User: What surface does this minibinder cover on its target, a Fic family protein from Mycoplasmatota?

Target, possibly a single domain: MKIYQHDNELIGLILLFTLIQKYFSVFKYISFFKHLKPLYPDFEQGLKEANYYWDQGYPRIEMLHKTLIKVIKNSYEDLRLLAHRYEFDRELNKTNNVEGTILKGKEIFSKADLRKEHPNISDSTIQRTLDRMKAEGQIRSLGTGRSAKWQRIKPKNSVEVLELFTDSDF

Starting binder: SEEEFREILDALEAHFRLGEALVEAGFSRPALERSLVLHAHDLAESIEDPEQRREFFRRFAERMEELRQ

Predicted starting complex, target first:
């Protein structure tokens, strides 16, 4: 395959990507060109070697082959990281739901109260939320163990909120 | 280890799949075969167990024959 014109080079790259996508499903989720870009000098040299030695009857594609494998490998690594990020965001949403219940609920509550409200959230997620909110000063522990109670610490902004309501009633 | 060997076999398969795409794109099949020999040798350098190395090259030979069909 020879690419002599600017438009022919772009068309040739798109055709090559289409064929690679046929064999590598990772490119349904990860941009091939994202990972080709940092390797483009190696890819371009690989194309030159494949095209140059073709006219001599001994085309050499080893560099092109190696470069494209590296693009594919980097793309699968990126997909793995994306999958881990998705799982982290799911856990953050669960933590935020527990925190919302604590802020809107009873001043004094237990872990059992939270489990009842959130039956699909693990005890370890609930405990992490409690530990974080305690470290942030939003709640305090009233004991230890599985039956321990927790108390919401009254926010400092209570006076400011009351002033706003008074103005709004006007 | 078995996990490392499996990863090497997966890499070998990726080389062959990319090779099929390159042939479909019009690149030379003899050039691809030379490239596969080179890169298979490079992959095999990390295989310490002689039994695994023998199995690797057995699979390489089978896959190469399929490519030539």
């Amino acid at each position: 395959m020879k690419i002599y014109q600017h438009d022919n080079e772009l068309i040739g790259l798109i055709l090559l990507f289409t064929l690679i996508q046929k064999y590598f499903s990772v490119f349904k989720y990860i941009s091939f060109f994202k990972h080709l870009k940092p390797l483009y000098p190696d890819f371009e040299q690989g194309l030159k070697e494949a095209n140059y030695y073709w006219d001599q009857g001994y085309p050499r594609i080893e560099m092109l082959h190696k470069t494209l494998i590296k693009v594919i490998k980097n793309s699968y690594e990126d997909l793995r990281l994306l999958a881990h990020r998705y799982e982290f965001d799911r856990e953050l949403n669960k933590t935020n739901n527990v925190e919302g219940t604590i802020l809107k609920g009873k001043e004094i509550f237990s872990k059992a109260d939270l489990r009842k409200e959130h039956p699909n959230i693990s005890d370890s997620t609930i405990q992490r939320t409690l530990d974080r909110m305690k470290a942030e000063g939003q709640i305090r522990s009233l004991g230890t163990g599985r039956s321990a109670k927790w108390q919401r610490i009254k926010p400092k902004n209570s006076v400011e909120v009351l002033e706003l309501f008074t103005d709004s009633d006007f | 280890s078995e996990e490392e060997f499996r990863e090497i076999l997966d890499a070998l398969e990726a080389h062959f799949r990319l090779g099929e795409a390159l042939v479909e794109a019009g690149f030379s099949r003899p050039a691809l075969e030379r490239s596969l020999v080179l890169h298979a040798h490079d992959l095999a350098e990390s295989i310490e167990d002689p039994e695994q190395r023998r199995e690797f090259f057995r699979r390489f030979a089978e896959r190469m024959e399929e490519l030539r069909q």

Advisor: The binder's two helices and connecting loop cover a mostly helical surface. Target Leu19, Ile20, Tyr23, Phe24, Ile61, Leu68 and Ile69 offer hydrophobic packing, while Glu62, His65 and Lys66 add polar groups. All structures and binding outcomes here are computed, and none has been measured.

User: Binder Gly19 grazes target His65, while Ser35 and His39 hydrogen-bond to target His65 and the Glu62 backbone, respectively. Is combining p.Gly19Arg, p.Ser35Arg and p.His39Arg bad news for binding?

Advisor: Yes, predicted binding is far worse. Arg35 forms a salt bridge with target Glu62, but both hydrogen bonds disappear and the other arginines make little or no contact. Crowding around target His65 is plausible, though no single change can be blamed.

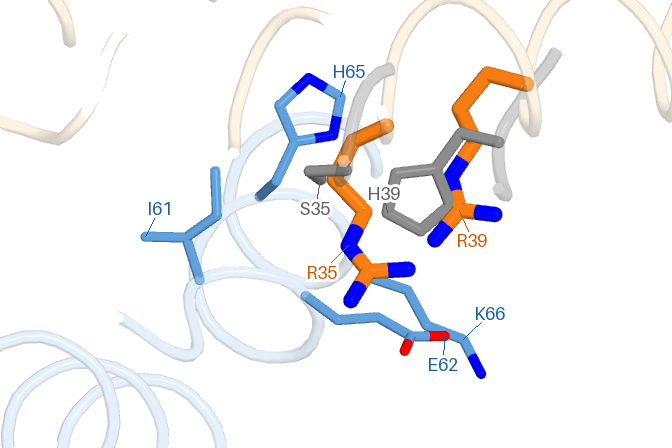
Changes p.Ser35Arg and p.His39Arg, with old side chains gray, new ones orange, and target Ile61, Glu62, His65 and Lys66 blue. Dashes in these pictures mark polar contacts in a single prediction; only those that persist from model to model count as bonds in the text.

User: Besides its hydrogen bond, Ser35 in the binder's second helix rests against target Glu62. Is the p.Ser35His design going to bind worse?

Advisor: Yes, much worse in the prediction, which finds no reliable placement for the binder. A ring probably needs more room than serine's site offers.

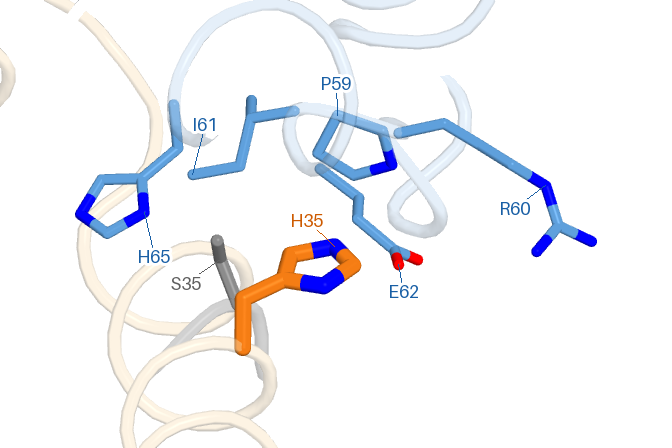
The change p.Ser35His beside target Ile61, Glu62 and His65.

User: Binder Leu32, in the same helix, touches target Ile61. Say we introduce p.Leu32Tyr: gain, loss or no real change?

Advisor: A predicted loss. Tyrosine reaches target Ile61 and His65, but binder Leu18 and Leu22 lose contact with that histidine. The larger ring may disturb its neighbours' packing.

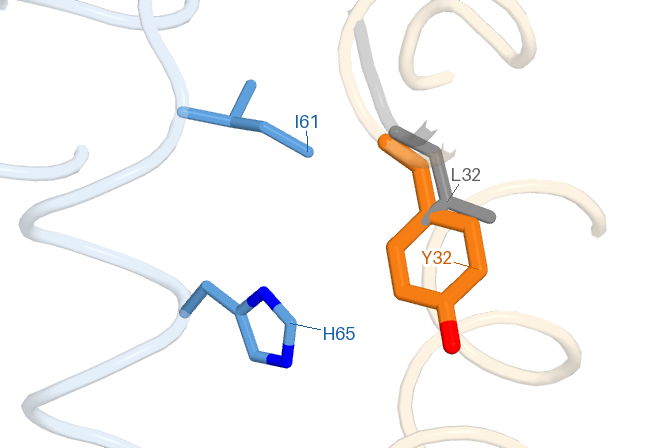
The change p.Leu32Tyr with target Ile61 and His65.

User: Ala25, in the binder's first helix, only brushes target Met1, Leu16 and Leu19. What's the effect of p.Ala25Met?

Advisor: Negative, as modelled. Methionine lies against target Leu15, Leu16 and Leu19, but binder Ala21 loses target Ile20, and binder Arg34 loses target Tyr58. Accommodating the longer chain may shift the binder at a cost elsewhere.

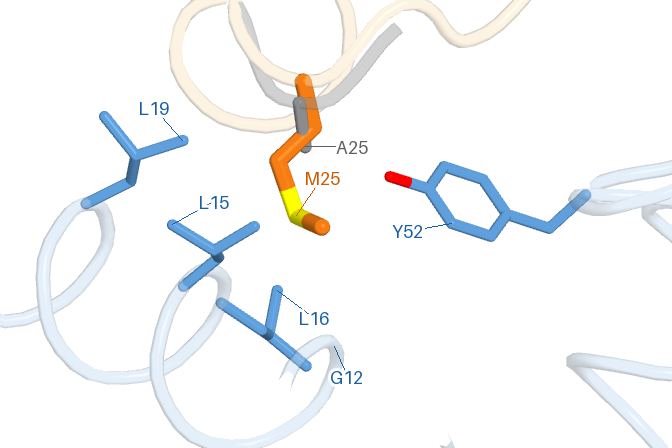
The change p.Ala25Met near target Leu15, Leu16 and Leu19.

User: Back to binder Leu32, against target Ile61. Is binding stronger or weaker with p.Leu32Val?

Advisor: Stronger, by prediction, so this replaces the start as the working design. Valine keeps the Ile61 contact, and binder Leu22 and Ala25 now meet target Leu16. Binder His15 trades its backbone hydrogen bond and packing with target His65 for a different hydrogen bond, and binder Glu20 leaves target Tyr23. A smaller side chain may let the helices settle better, which also fits the tyrosine result.

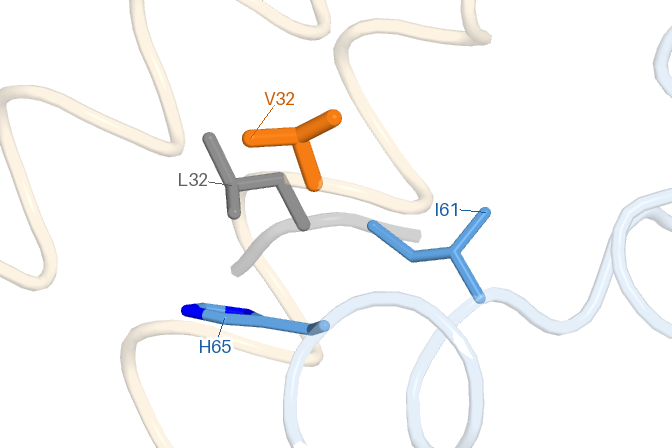
The change p.Leu32Val with target Ile61 and His65.

User: Ala21, in the binder's first helix, sits against target Leu19 and Tyr23. What does p.Ala21Lys do to the strength of the complex?

Advisor: It is predicted to weaken it greatly, and no dependable arrangement emerges. A long, charged chain probably cannot fit this close hydrophobic contact.

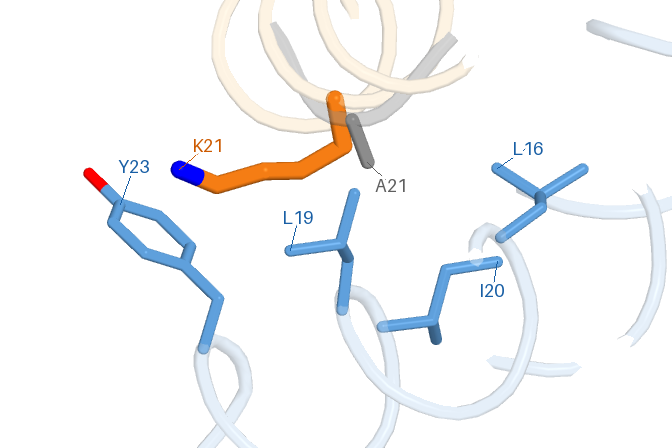
The change p.Ala21Lys among target Leu16, Leu19, Ile20 and Tyr23.

User: Next door, binder Leu22 contacts only target Leu16. Is p.Leu22Phe bad news for binding?

Advisor: No, the prediction is good news, and Phe22 joins Val32 in the working design. The ring keeps target Leu16 and adds Ile61, Leu64, His65 and Leu68. Binder Arg34 also regains target Tyr58, and binder His39 its hydrogen bond to the target Glu62 backbone. Phenylalanine seems to fill a largely hydrophobic pocket that leucine leaves partly empty.

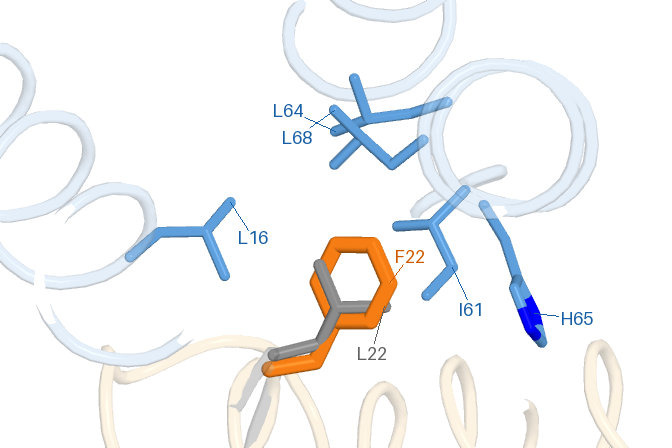
The change p.Leu22Phe among target Leu16, Ile61, Leu64, His65 and Leu68.

User: Ser28, in the binder's loop, touches target Pro59. Will the p.Ser28Asp design bind worse?

Advisor: No, it is expected to bind about equally, and the change is set aside. Aspartate touches the same proline, and its charge apparently finds no partner.

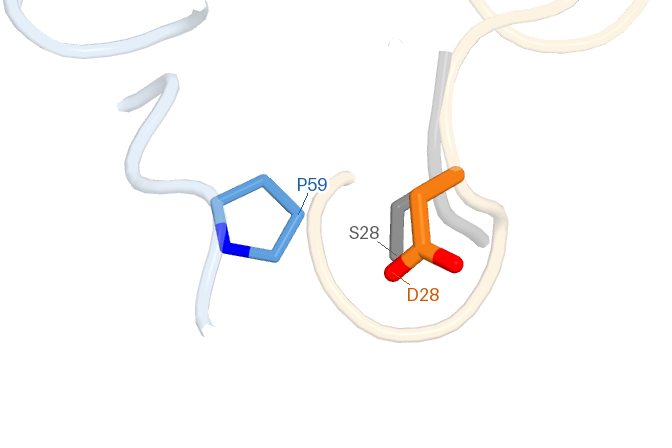
The change p.Ser28Asp beside target Pro59.

User: Leu36, in the binder's second helix, leans on target His65. With p.Leu36Phe, is there a gain, a loss or no real change?

Advisor: A computed loss. Phenylalanine hardly meets the histidine, perhaps because its rigid ring cannot follow the surface as leucine does.

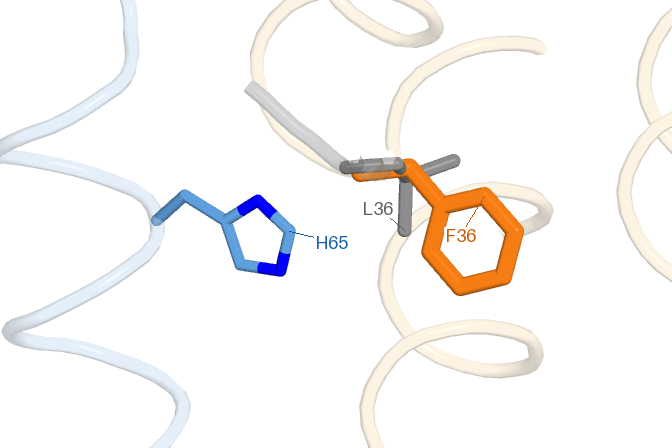
The change p.Leu36Phe beside target His65.

User: Binder Ala14 skims target Phe24 and Ile69, binder Phe22 fills its pocket, and binder Leu38 touches target Glu62. What's the combined effect of p.Ala14Met, p.Phe22Asn and p.Leu38Thr?

Advisor: Strongly negative in the prediction, with no trustworthy binding position. Putting polar asparagine in a hydrophobic pocket is a likely cost, but this design cannot separate the three changes.

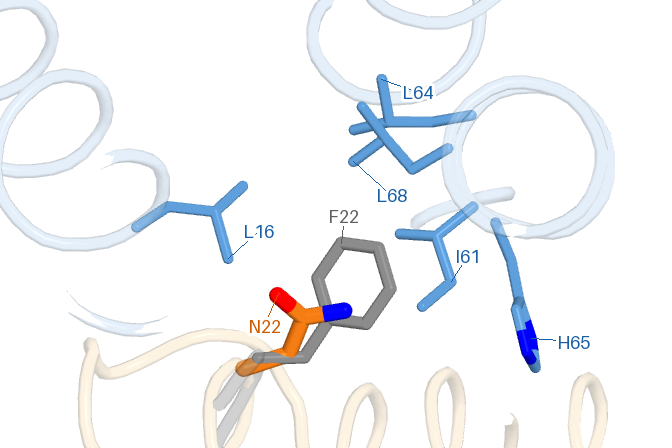
The change p.Phe22Asn, laid onto the working design's pose, with target Leu16, Ile61, Leu64, His65 and Leu68.

User: Binder Phe22 contacts target Leu16, Ile61, Leu64, His65 and Leu68. Is binding stronger or weaker with p.Phe22Ala alone?

Advisor: Far weaker, as computed, and the binder's placement becomes uncertain. A methyl group presumably leaves the pocket mostly empty, suggesting that size matters as well as hydrophobicity.

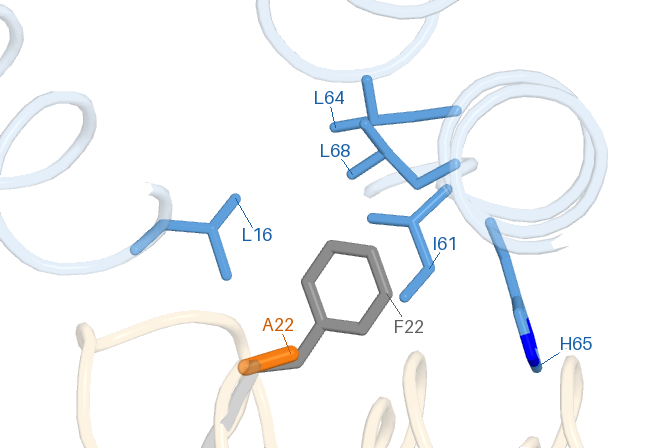
The change p.Phe22Ala, overlaid on the working design's pose, with target Leu16, Leu64 and Leu68.

User: Binder Ser28 touches target Pro59, binder Ala31 meets target Pro59 and Ile61, and binder Leu36 meets target His65. What do p.Ser28Lys, p.Ala31Arg and p.Leu36Phe together do to the complex?

Advisor: They are predicted to weaken it severely, leaving no reliable contacts to inspect. Phe36 is already unfavourable alone. The two long, positive side chains may add crowding at the target's loop, but their shares are unknown.

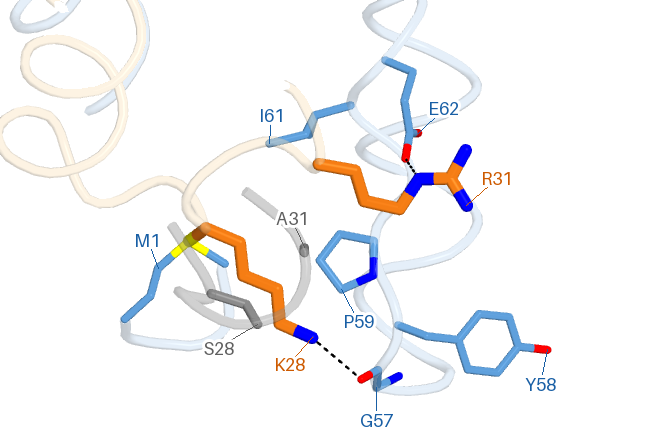
Changes p.Ser28Lys and p.Ala31Arg near target Tyr58, Pro59 and Ile61.

User: Return to binder Phe22, in the pocket lined by target Leu16 and Leu68. Is p.Phe22Pro bad news?

Advisor: Yes, very bad for predicted binding, with no convincing docked structure. Proline removes the ring's packing and, lacking a backbone amide hydrogen, may also distort the first helix.

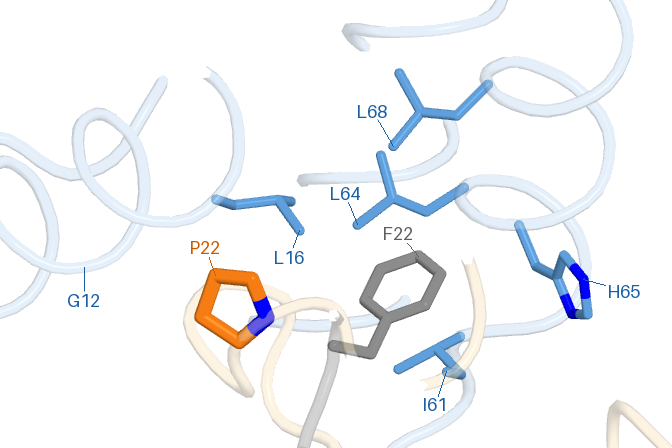
The change p.Phe22Pro, placed on the working design's pose, with target Leu16, Ile61, Leu64 and Leu68.

User: Ala14, in the binder's first helix, scarcely reaches target Phe24 and Ile69. Is p.Ala14Met alone going to make binding worse?

Advisor: No, predicted binding is about equal, so the working design stays. Methionine spreads across target Phe24, Ile69, Ile72, Lys73 and Tyr76. The contacts don't explain why this brings no benefit.

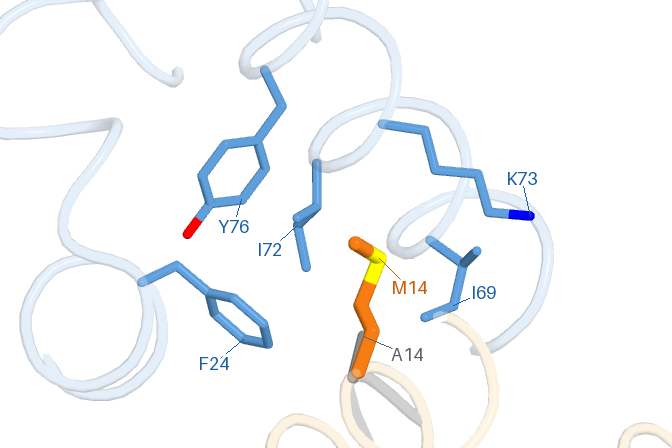
The change p.Ala14Met with target Phe24, Ile69, Ile72, Lys73 and Tyr76.

User: Ala11, also in that helix, has no stable target contact. Binder Ala14 still grazes target Phe24 and Ile69, and binder Ser28 touches target Pro59. Say we combine p.Ala11Glu, p.Ala14Met and p.Ser28Asp: gain, loss or no real change?

Advisor: A predicted gain, and all three enter the working design. Glu11 forms a salt bridge with target Lys73, Met14 meets target Phe24 and Tyr76, and Asp28 meets target Trp54 and Pro59. Binder Ala31 loses target Ile61. Since Met14 and Asp28 are each neutral alone, the salt bridge is a plausible cause, but Glu11 is not tested by itself and the changes may cooperate.

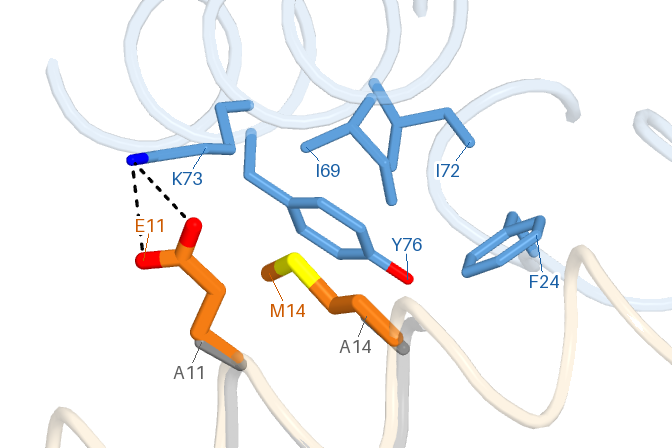
Changes p.Ala14Met and p.Ala11Glu near target Phe24, Lys73 and Tyr76.

User: His15, in the binder's first helix, hydrogen-bonds to target His65 and touches target Ile69. What's the effect of p.His15Leu?

Advisor: Neutral, as modelled, so His15 stays. Leucine lies against both target residues while its backbone hydrogen-bonds to His65. Binder Ala31 and His39 gain packing with target Ile61 and Glu62, respectively. These contacts may compensate for losing the polar side chain.

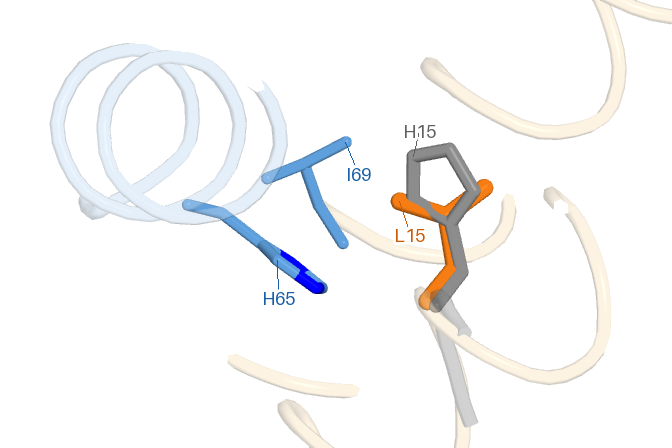
The change p.His15Leu beside target His65 and Ile69.

User: Binder Arg17 touches target Phe24, and binder Leu18 nestles among target Ile20, Phe24, His65, Leu68 and Ile69. Binder Ser35 meets target Ile61 and Glu62 and hydrogen-bonds to His65. Stronger or weaker with p.Arg17Glu, p.Leu18Ala and p.Ser35Asp?

Advisor: Much weaker, by prediction, with no credible bound arrangement. Ala18 probably gives up broad hydrophobic packing, and Asp35 may repel target Glu62, but none of the three changes is isolated.

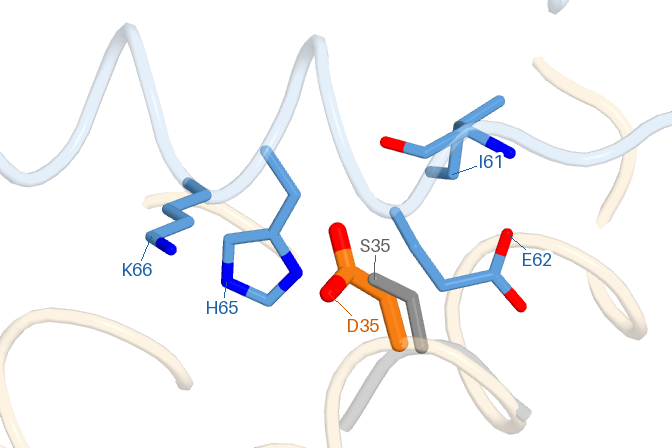
The change p.Ser35Asp, laid onto the working design's pose, with target Ile61, Glu62, His65 and Lys66.

User: Which design comes out best overall?

Advisor: The one carrying p.Ala11Glu, p.Ala14Met, p.Leu22Phe, p.Ser28Asp and p.Leu32Val. Its predicted binding is far better than the start's, and its interface is modelled with confidence.

Final binder: SEEEFREILDELEMHFRLGEAFVEAGFDRPAVERSLVLHAHDLAESIEDPEQRREFFRRFAERMEELRQ

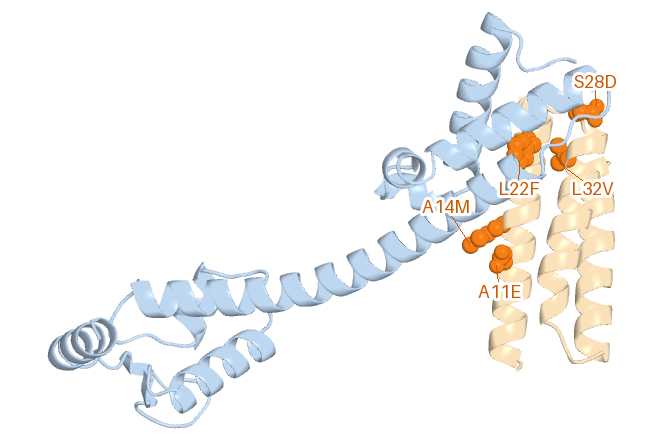
The whole final complex, with the target pale blue, the binder pale orange and side chains that differ from the start as orange spheres.

User: What does this target want from a binder?

Advisor: The predictions favour a hydrophobic core with a large ring, phenylalanine, at binder position 22, between target Leu16, Ile61, Leu64 and Leu68. Binder Leu18 and Phe27 extend that packing, though neither is changed alone. Around it they favour compact binder residues: alanine at 21 and 25, valine at 32, and serine at 35 to hydrogen-bond with target His65. Leucine suits position 36, and position 15 accepts histidine or leucine.

At the edges, they favour binder Glu11 opposite target Lys73, in combination with Met14 and Asp28.

They argue against alanine or proline at binder position 22, lysine at 21, and extra bulk at 25, 32, 35 or 36. Touching more of the target does not ensure better predicted binding, especially when other binder residues lose their contacts.